The target was an Fe-S metabolism associated domain-containing protein, and the binder was a nanobody. All structures and outcomes here came from prediction, and no affinity was measured.

Target sequence: MISEALQDIIQELAEIEDRMERFEFIFDLADDVPELPLEAWSDDNRVKGCQSQAHLEVSLENNRVLLRGGADARLVQGLMGLLALGMHDQPLAVARAMTVDHIKEAGVLNSLTPSRSNGVRTMFDMITQRLEAMSDGE

Starting nanobody: EVQLVESGGGLVQAGGSLGLSCSASGLTFSSRITGWYRQAPGKQREFVARIGVFGRTEYADTVKGRFTISRDNAKNTVYLQMNSLKPEDTAVYYCSSKNFRREEYWGQGTLVTVSS

Structure prediction before any mutation:
């Protein structure tokens, strides 16, 4: 079962028909995303295959997933926020329940260029790979 | 039915501390912006503190350093810890929650009285 936060937001976004209103939502998320500050950006935390310069850290603390993110574009930072709704401060099992199909259901990918859509997928893939490595150590 | 219920209000001496709670049924705080507001007799309701979806906090200048907002998603509860209370903090305190700019809900309030 995915997080309640993600379920609620998918339902809300499905009711928004206006493209500009969808972007305003994404930009509001960007402001609240736990920040990975510029001095912490490294090759190890860089999202590979993303057109923007984007960096993500994934950790597990008290069986809860923590995300920090930073990017050179505000839209990319906001898309990190969408992923965080499903994963940040969630039990590992809940975070791992999120799939790309949930992002599609939110209607966000339809509003993006192909390169921005690919960026979301590469960020999702990186997080998923990191979470899988953490569960293997159990 | 959505319901927000504040608790923890009461009478406290100046300089003292008091903790407020806001519990919810029919909604989930983890996807919502939740905050505390207060209204003193004869005055307009004013912002006190807010906690965002990912836990970012914001405070009114008059309470910074003295009040702390927090959220426990597992208990579906938002808290306001009030320290170094002053008579000027006397008010009815309200919990409010909304999903961005759509649905907004309010509790009925809990009275905090700070005596000199």
């Amino acid at each position: 079962m995915i997080s309640e936060a993600l379920q609620d937001i998918i339902q809300e976004l499905a009711e928004i028909e206006d493209r500009m209103e969808r972007f305003e939502f994404i930009f509001d998320l960007a402001d609240d995303v736990p920040e990975l500050p510029l001095e912490a950006w490294s090759d190890d935390n860089r999202v590979k295959g993303c057109q923007s310069q984007a960096h993500l850290e994934v950790s597990l603390e008290n069986n809860r997933v923590l995300l920090r993110g930073g990017a050179d574009a505000r839209l990319v930072q906001g898309l990190m926020g969408l992923l965080a709704l499903g994963m940040h401060d969630q039990p590992l099992a809940v975070a791992r329940a999120m799939t790309v199909d949930h992002i599609k259901e939110a209607g966000v990918l339809n509003s993006l260029t192909p390169s921005r859509s690919n960026g979301v997928r590469t960020m999702f893939d990186m997080i998923t790979q990191r979470l899988e490595a953490m569960s293997d150590g159990e | 039915e959505v319901q927000l219920v504040e608790s923890g209000g009461g009478l406290v001496q100046a300089g003292g501390s008091l903790g407020l709670s806001c519990s919810a049924s029919g909604l989930t705080f983890s996807s919502r912006i939740t905050g505390w507001y207060r209204q003193a007799p004869g005055k307009q309701r004013e912002f006190v503190a807010r906690i965002g979806v990912f836990g970012r906090t914001e405070y009114a200048d008059t309470v910074k350093g003295r009040f702390t907002i927090s959220r426990d998603n597992a208990k579906n509860t938002v808290y306001l810890q009030m320290n170094s209370l002053k008579p000027e903090d006397t008010a009815v305190y309200y919990c409010s929650s909304k999903n961005f700019r759509r649905e907004e809900y309010w509790g009925q309030g809990t009275l905090v009285t700070v005596s000199s």

Residues are numbered sequentially along each chain, not by an antibody scheme.

The starting design sat on a largely helical surface rich in acidic residues. In CDR1, Thr28 touched the target's Glu4, while Ser31 met Ala5 and hydrogen-bonded to Asp8. In CDR2, Phe54 lay among the target's Leu29, Asp32, Val33, Pro34, Gly81, Ala84, Leu85 and His88. The backbones of Val53 and Phe54 hydrogen-bonded to the target's Asp32, and Arg56 to the backbone of its Asp31. In CDR3, Asn99 touched the target's Glu12, Phe100 rested against its Phe25, Asp28 and Leu29, and Arg102 formed a salt bridge with its Glu15.

## Variant 1: F54N

The F54N variant was predicted to bind far worse than the starting design. Phe54 had filled a mostly nonpolar patch, and with asparagine there the binder could not be placed reliably. A small polar amide probably made a poor substitute for the ring.

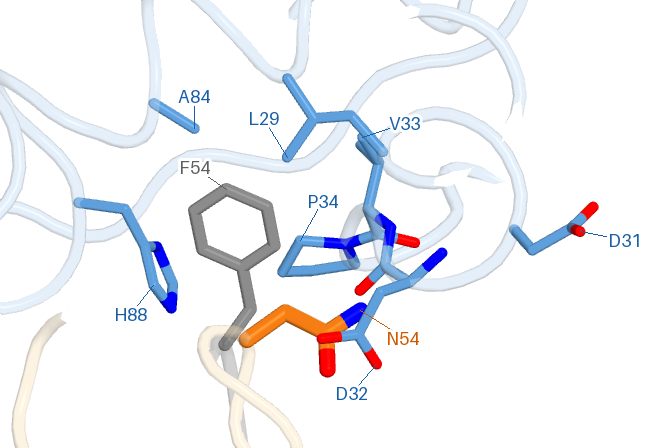
F54N laid onto the earlier pose near target Leu29, Asp32, Pro34 and His88, with the old side chain gray, the new one orange and target residues blue. Only one of the repeated predictions is pictured each time, with dashes for its possible hydrogen bonds; some don't hold up in repeat predictions, and the text doesn't count them.

## Variant 2: F54V

In this model, F54V appeared to leave the binder worse at binding, again without a dependable pose. Valine kept the nonpolar character but was probably too short to span the patch.

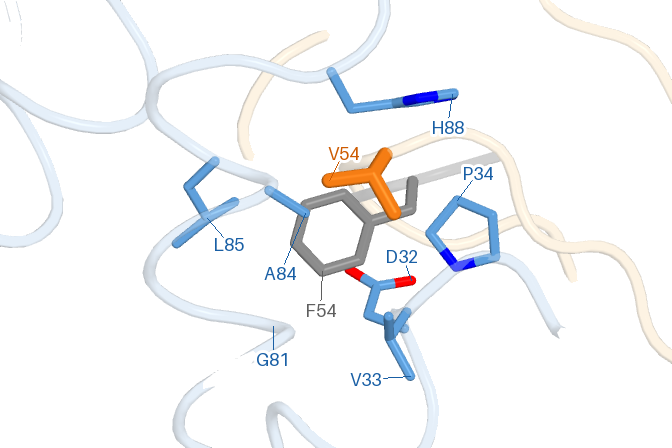
F54V beside target Asp32, Val33, Pro34, Ala84, Leu85 and His88.

## Variant 3: G52R

Scored G52R. Predicted verdict: a gain. Gly52 in CDR2 had only grazed the target's Asp32, whereas arginine lay against it and formed a salt bridge. The backbone hydrogen bonds from binder residues 53 and 54 to that aspartate disappeared, suggesting that the charge pair outweighed them. This variant became the current lead.

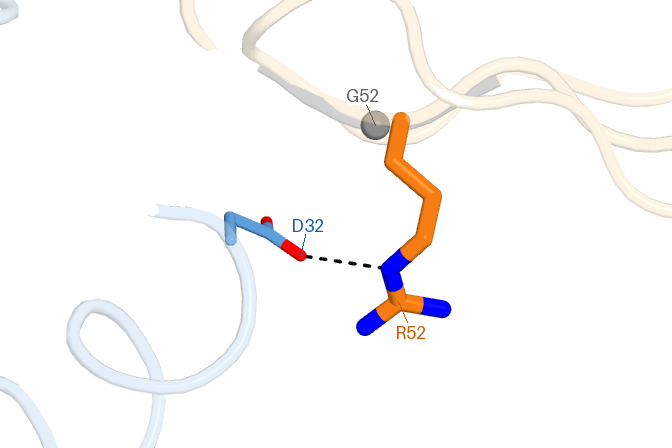
G52R beside target Asp32.

## Variant 4: V53H

Evaluated V53H. This binder was predicted to bind far more weakly than the current lead. Val53 had only brushed the target's Asp32 and Leu85, and the histidine variant gave no trustworthy pose. The contacts did not explain so large a loss.

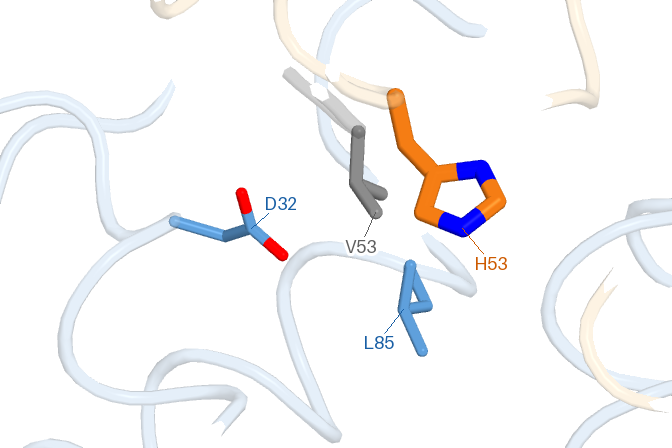
V53H beside target Asp32 and Leu85.

## Variant 5: N99S

With N99S, predicted binding stayed about the same. Serine kept the hydrogen bond that Asn99 had made to the target's Glu12 but lost the packing, which apparently mattered little. Asn99 was retained.

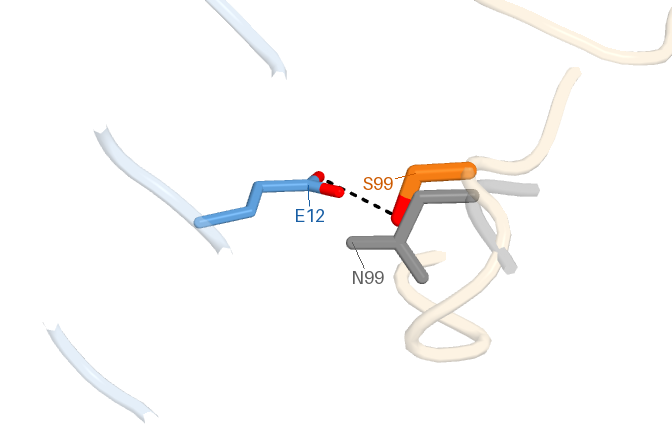
N99S beside target Glu12.

## Variant 6: S30Q+S31H+R102Y

In the model, S30Q+S31H+R102Y left the binder far worse at binding. In the current lead, Ser30 skimmed the target's Ala5, Ser31 touched its Ala5 and Ile9 and hydrogen-bonded to Asp8, and Arg102 had no stable partner. The variant had no reliable pose, and no single mutation could be blamed.

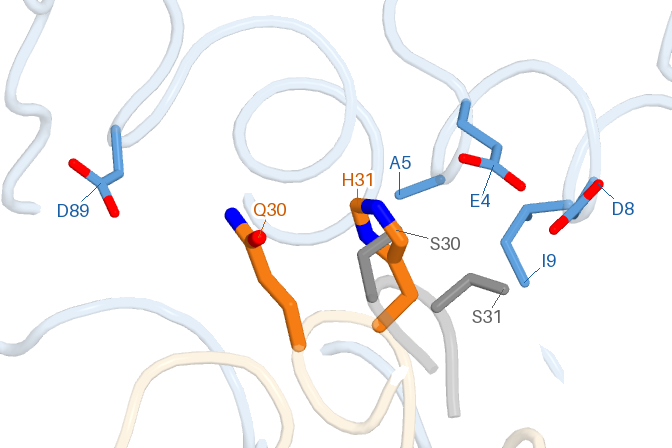
S31H and S30Q near target Glu4, Ala5, Asp8 and Ile9.

## Variant 7: S31T

Scored S31T. Predicted verdict: a large loss. Threonine kept a hydroxyl like the one Ser31 offered the target's Asp8, yet the pose became uncertain. Branching next to the backbone may have fitted badly against the target's Ala5 and Ile9.

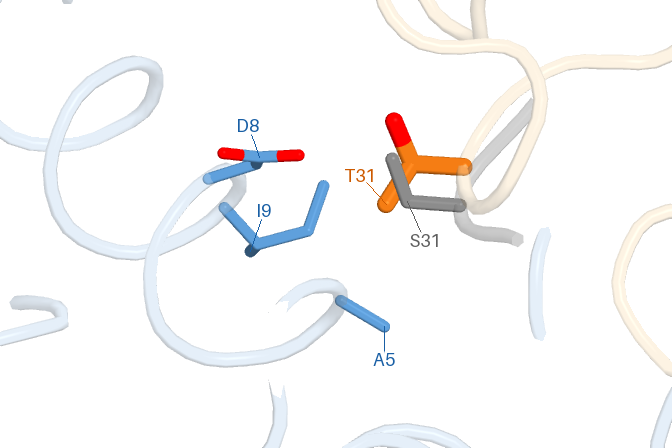
S31T beside target Ala5, Asp8 and Ile9.

## Variant 8: R52L

Evaluated R52L. It was expected to bind more weakly than the current lead. Leucine still touched the target's Asp32 but could not form the salt bridge. The backbone hydrogen bonds from binder residues 53 and 54 returned, evidently without making up the difference.

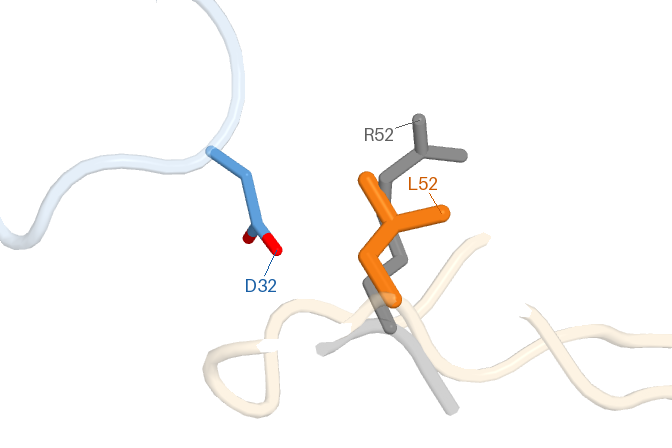
R52L beside target Asp32.

## Variant 9: R56N

The R56N variant came out worse in predicted binding. In the current lead, Arg56 of CDR2 also formed a salt bridge with the target's Asp32, which the shorter, neutral asparagine hardly reached. That acidic site seemed to favor both arginines.

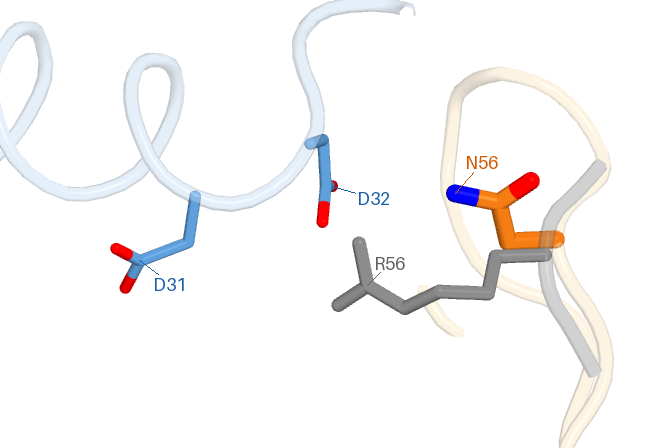
R56N beside target Asp31 and Asp32.

## Variant 10: R52Q

In this model, R52Q appeared to weaken binding. Like leucine, glutamine kept contact with the target's Asp32, lost the salt bridge and restored the neighboring backbone hydrogen bonds. Both a polar and a nonpolar replacement had fallen short, pointing to charge as Arg52's advantage.

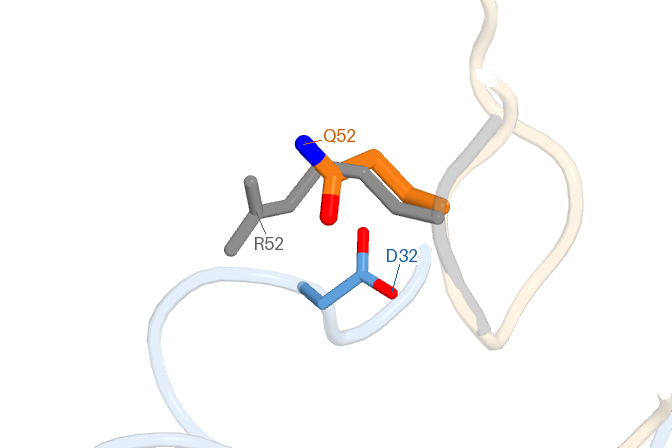
R52Q beside target Asp32.

## Variant 11: T28H

Scored T28H. Predicted verdict: a gain. Thr28 in CDR1 had only glancing contact with the target's Glu4 and Asp8. Histidine settled against Glu4 and hydrogen-bonded to Asp8, probably helped by its longer reach. T28H joined G52R in the current lead.

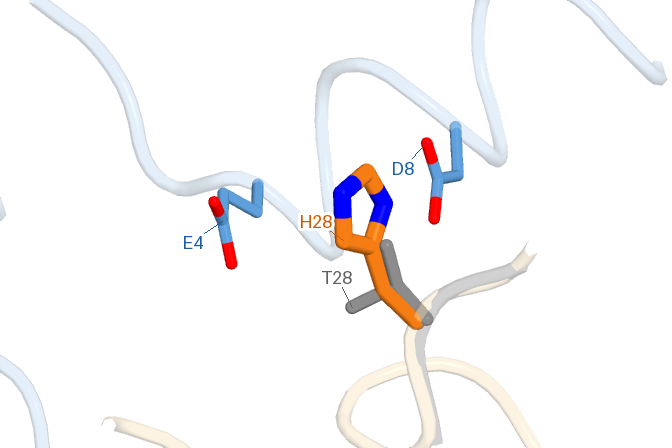
T28H beside target Glu4 and Asp8.

## Variant 12: F100V

Evaluated F100V. This binder was predicted to bind more strongly than the current lead. Phe100 had rested against the target's Phe25, Asp28 and Leu29. Valine kept Phe25 and shifted toward the target's Glu12, touching it and making a backbone hydrogen bond.

Elsewhere, the binder's Arg32 gained a salt bridge with Glu12, while Asn99 stopped packing against it. The binder's His28 and Val53 drew closer to the target's Asp8 and Asp32, respectively. The smaller side chain may have let the whole binder seat better. F100V was carried forward.

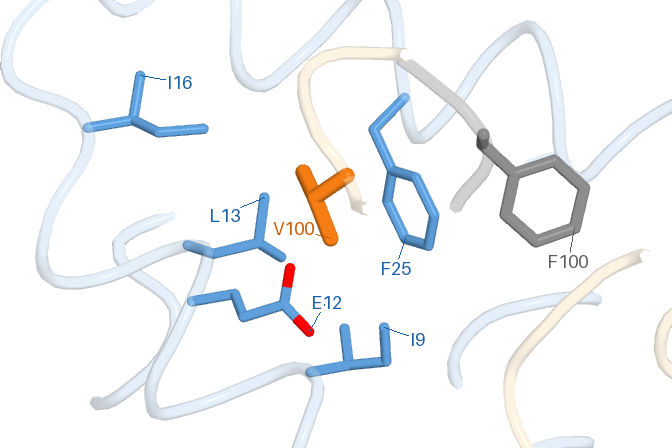
F100V, with the old binder laid onto the new pose, near target Ile9, Glu12, Leu13 and Phe25.

## Variant 13: S30G+F54Y+R102S

The S30G+F54Y+R102S variant was predicted to bind far worse and had no credible pose. Ser30 had been peripheral, but Phe54 had filled its patch and Arg102 by then formed a salt bridge with the target's Asp28. Burying a hydroxyl, removing that charge or loosening CDR1 with glycine could each have contributed.

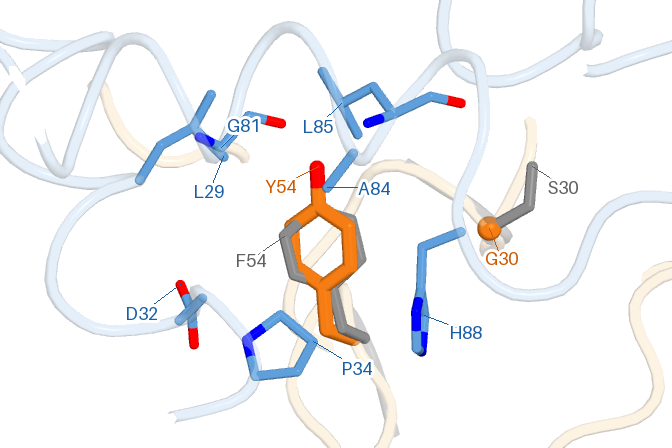
F54Y and S30G laid onto the earlier pose, with target Leu29, Asp32, Pro34, Leu85 and His88.

## Variant 14: F54L

In the model, F54L left the binder worse at binding. Leucine kept the target's Asp32, Ala84 and Leu85 but lost Val33, Pro34, Gly81 and His88. Binder Ser31 and Val100 picked up the target's Asp8 and Ile9, respectively, but the Arg32 salt bridge and Val100 hydrogen bond to Glu12 vanished, as did Val53's packing against Asp32. Incomplete filling of the patch seemed to unsettle the other loops too.

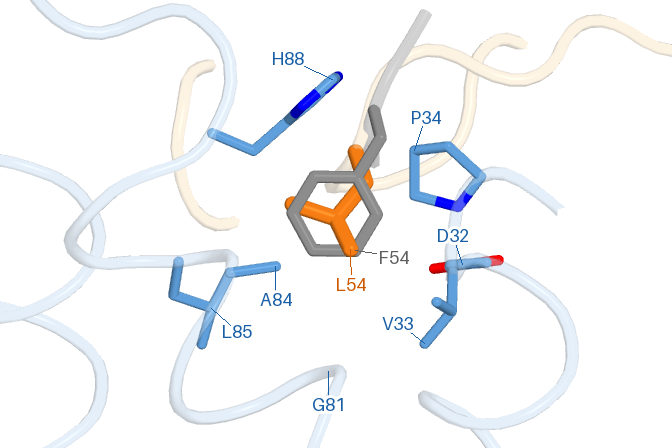
F54L beside target Val33, Pro34, Gly81, Ala84, Leu85 and His88.

## Variant 15: S30A+S31L+V53H

Scored S30A+S31L+V53H. Predicted verdict: a gain. Ala30, like the serine before it, hardly met the target. Leu31 extended Ser31's contacts with the target's Ala5 and Ile9 to Leu6 and Leu85, a nonpolar group well suited to leucine. His53 kept Val53's contacts with the target's Leu29 and Asp32, added Asp28, and hydrogen-bonded to Asp32 through both backbone and side chain. The binder's His28 traded packing against the target's Asp8 for Ala5, and Val100 gained Ile9.

V53H alone had fared badly in an earlier lead, so its effect apparently depended on the surrounding residues. No mutation could be credited individually, and all three entered the current lead.

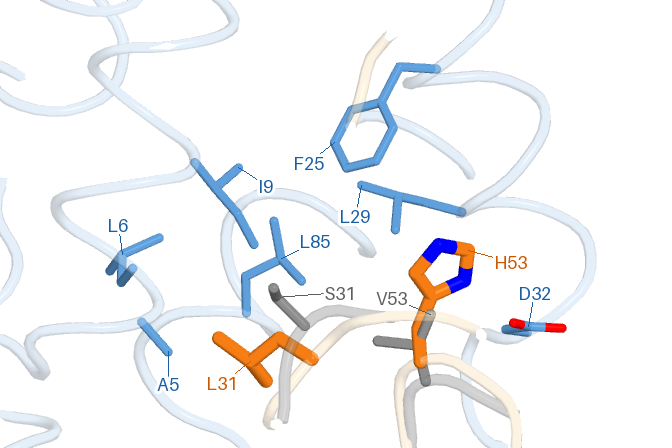
S31L and V53H with target Ala5, Leu6, Ile9, Leu29, Asp32 and Leu85.

## Variant 16: V100R

Evaluated V100R. It was expected to bind far more weakly than the current lead. Val100 had nestled among the target's Ile9, Glu12, Leu13 and Phe25, and with arginine no convincing pose emerged. Despite the acids nearby, this largely nonpolar spot probably could not accommodate a long, charged side chain.

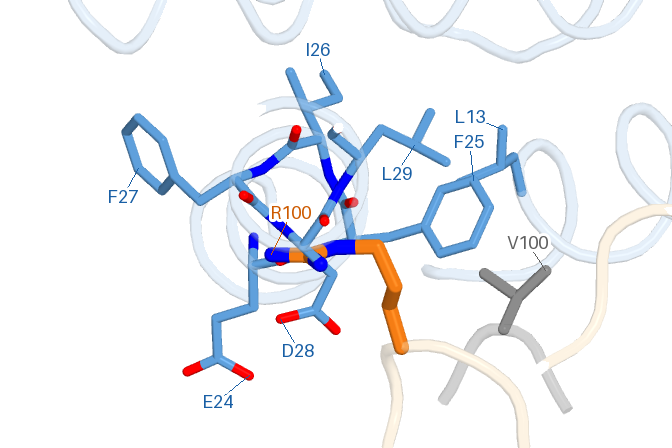
V100R laid onto the earlier pose near target Leu13, Phe25, Asp28 and Leu29.

## Variant 17: L31W

With L31W, predicted binding was worse. Tryptophan kept all of leucine's partners, reached the target's Gln90 and hydrogen-bonded to the backbone of its Leu85, while binder Phe54 regained the target's Leu29. These added contacts did not explain the loss, though the bulky ring may have fitted with strain. Leu31 stayed.

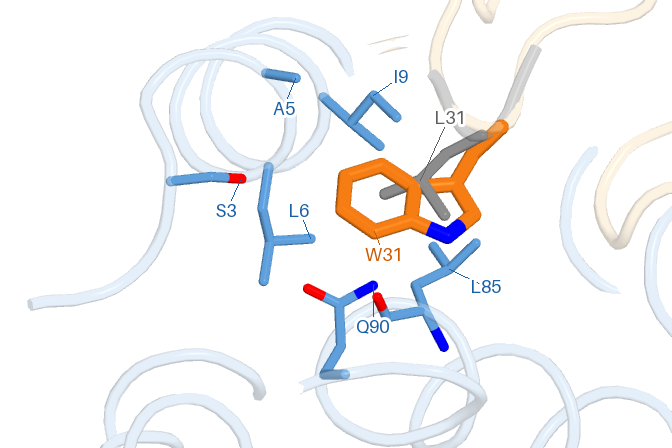
L31W beside target Ala5, Leu6, Ile9, Leu85 and Gln90.

## The overall best design

Variant 15, carrying T28H+S30A+S31L+G52R+V53H+F100V, was the best design. It had a confidently modelled interface and was predicted to bind far better than the start.

Final nanobody: EVQLVESGGGLVQAGGSLGLSCSASGLHFALRITGWYRQAPGKQREFVARIRHFGRTEYADTVKGRFTISRDNAKNTVYLQMNSLKPEDTAVYYCSSKNVRREEYWGQGTLVTVSS

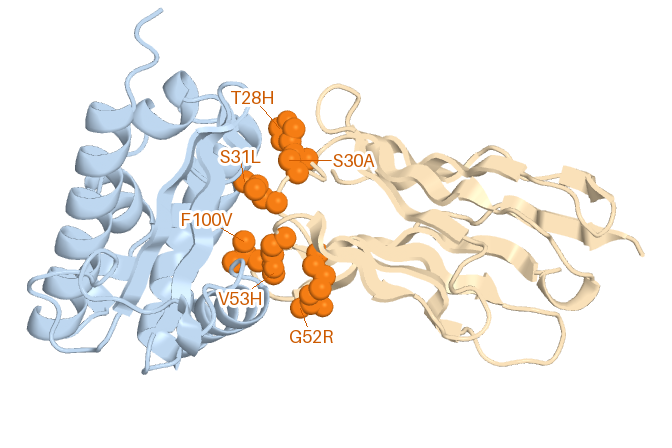
The final complex, with the target pale blue, the binder pale orange and side chains that differ from the start as orange spheres.

## What this target wants

The predictions favored well-fitted nonpolar side chains surrounded by partners for the target's acids. Phenylalanine at binder position 54 best covered the patch around the target's Pro34, Ala84, Leu85 and His88. Compact valine at 100 suited the target's Ile9, Leu13 and Phe25, and leucine at 31 fitted its Ala5, Leu6, Ile9 and Leu85.

Around these, the predictions favored arginines at 52 and 56 for the target's Asp32, and histidine at 28 for its Glu4 and Asp8. Histidine at 53 also engaged Asp32, but was favored only as part of a later combination. The binder's Arg32, Arg101 and Arg102 paired with the target's Glu12, Glu21 and Asp28, respectively, though none was tested alone.

The predictions disfavored smaller residues at 54, neutral replacements at 52 or 56, arginine or a return to phenylalanine at 100, and threonine or tryptophan at 31.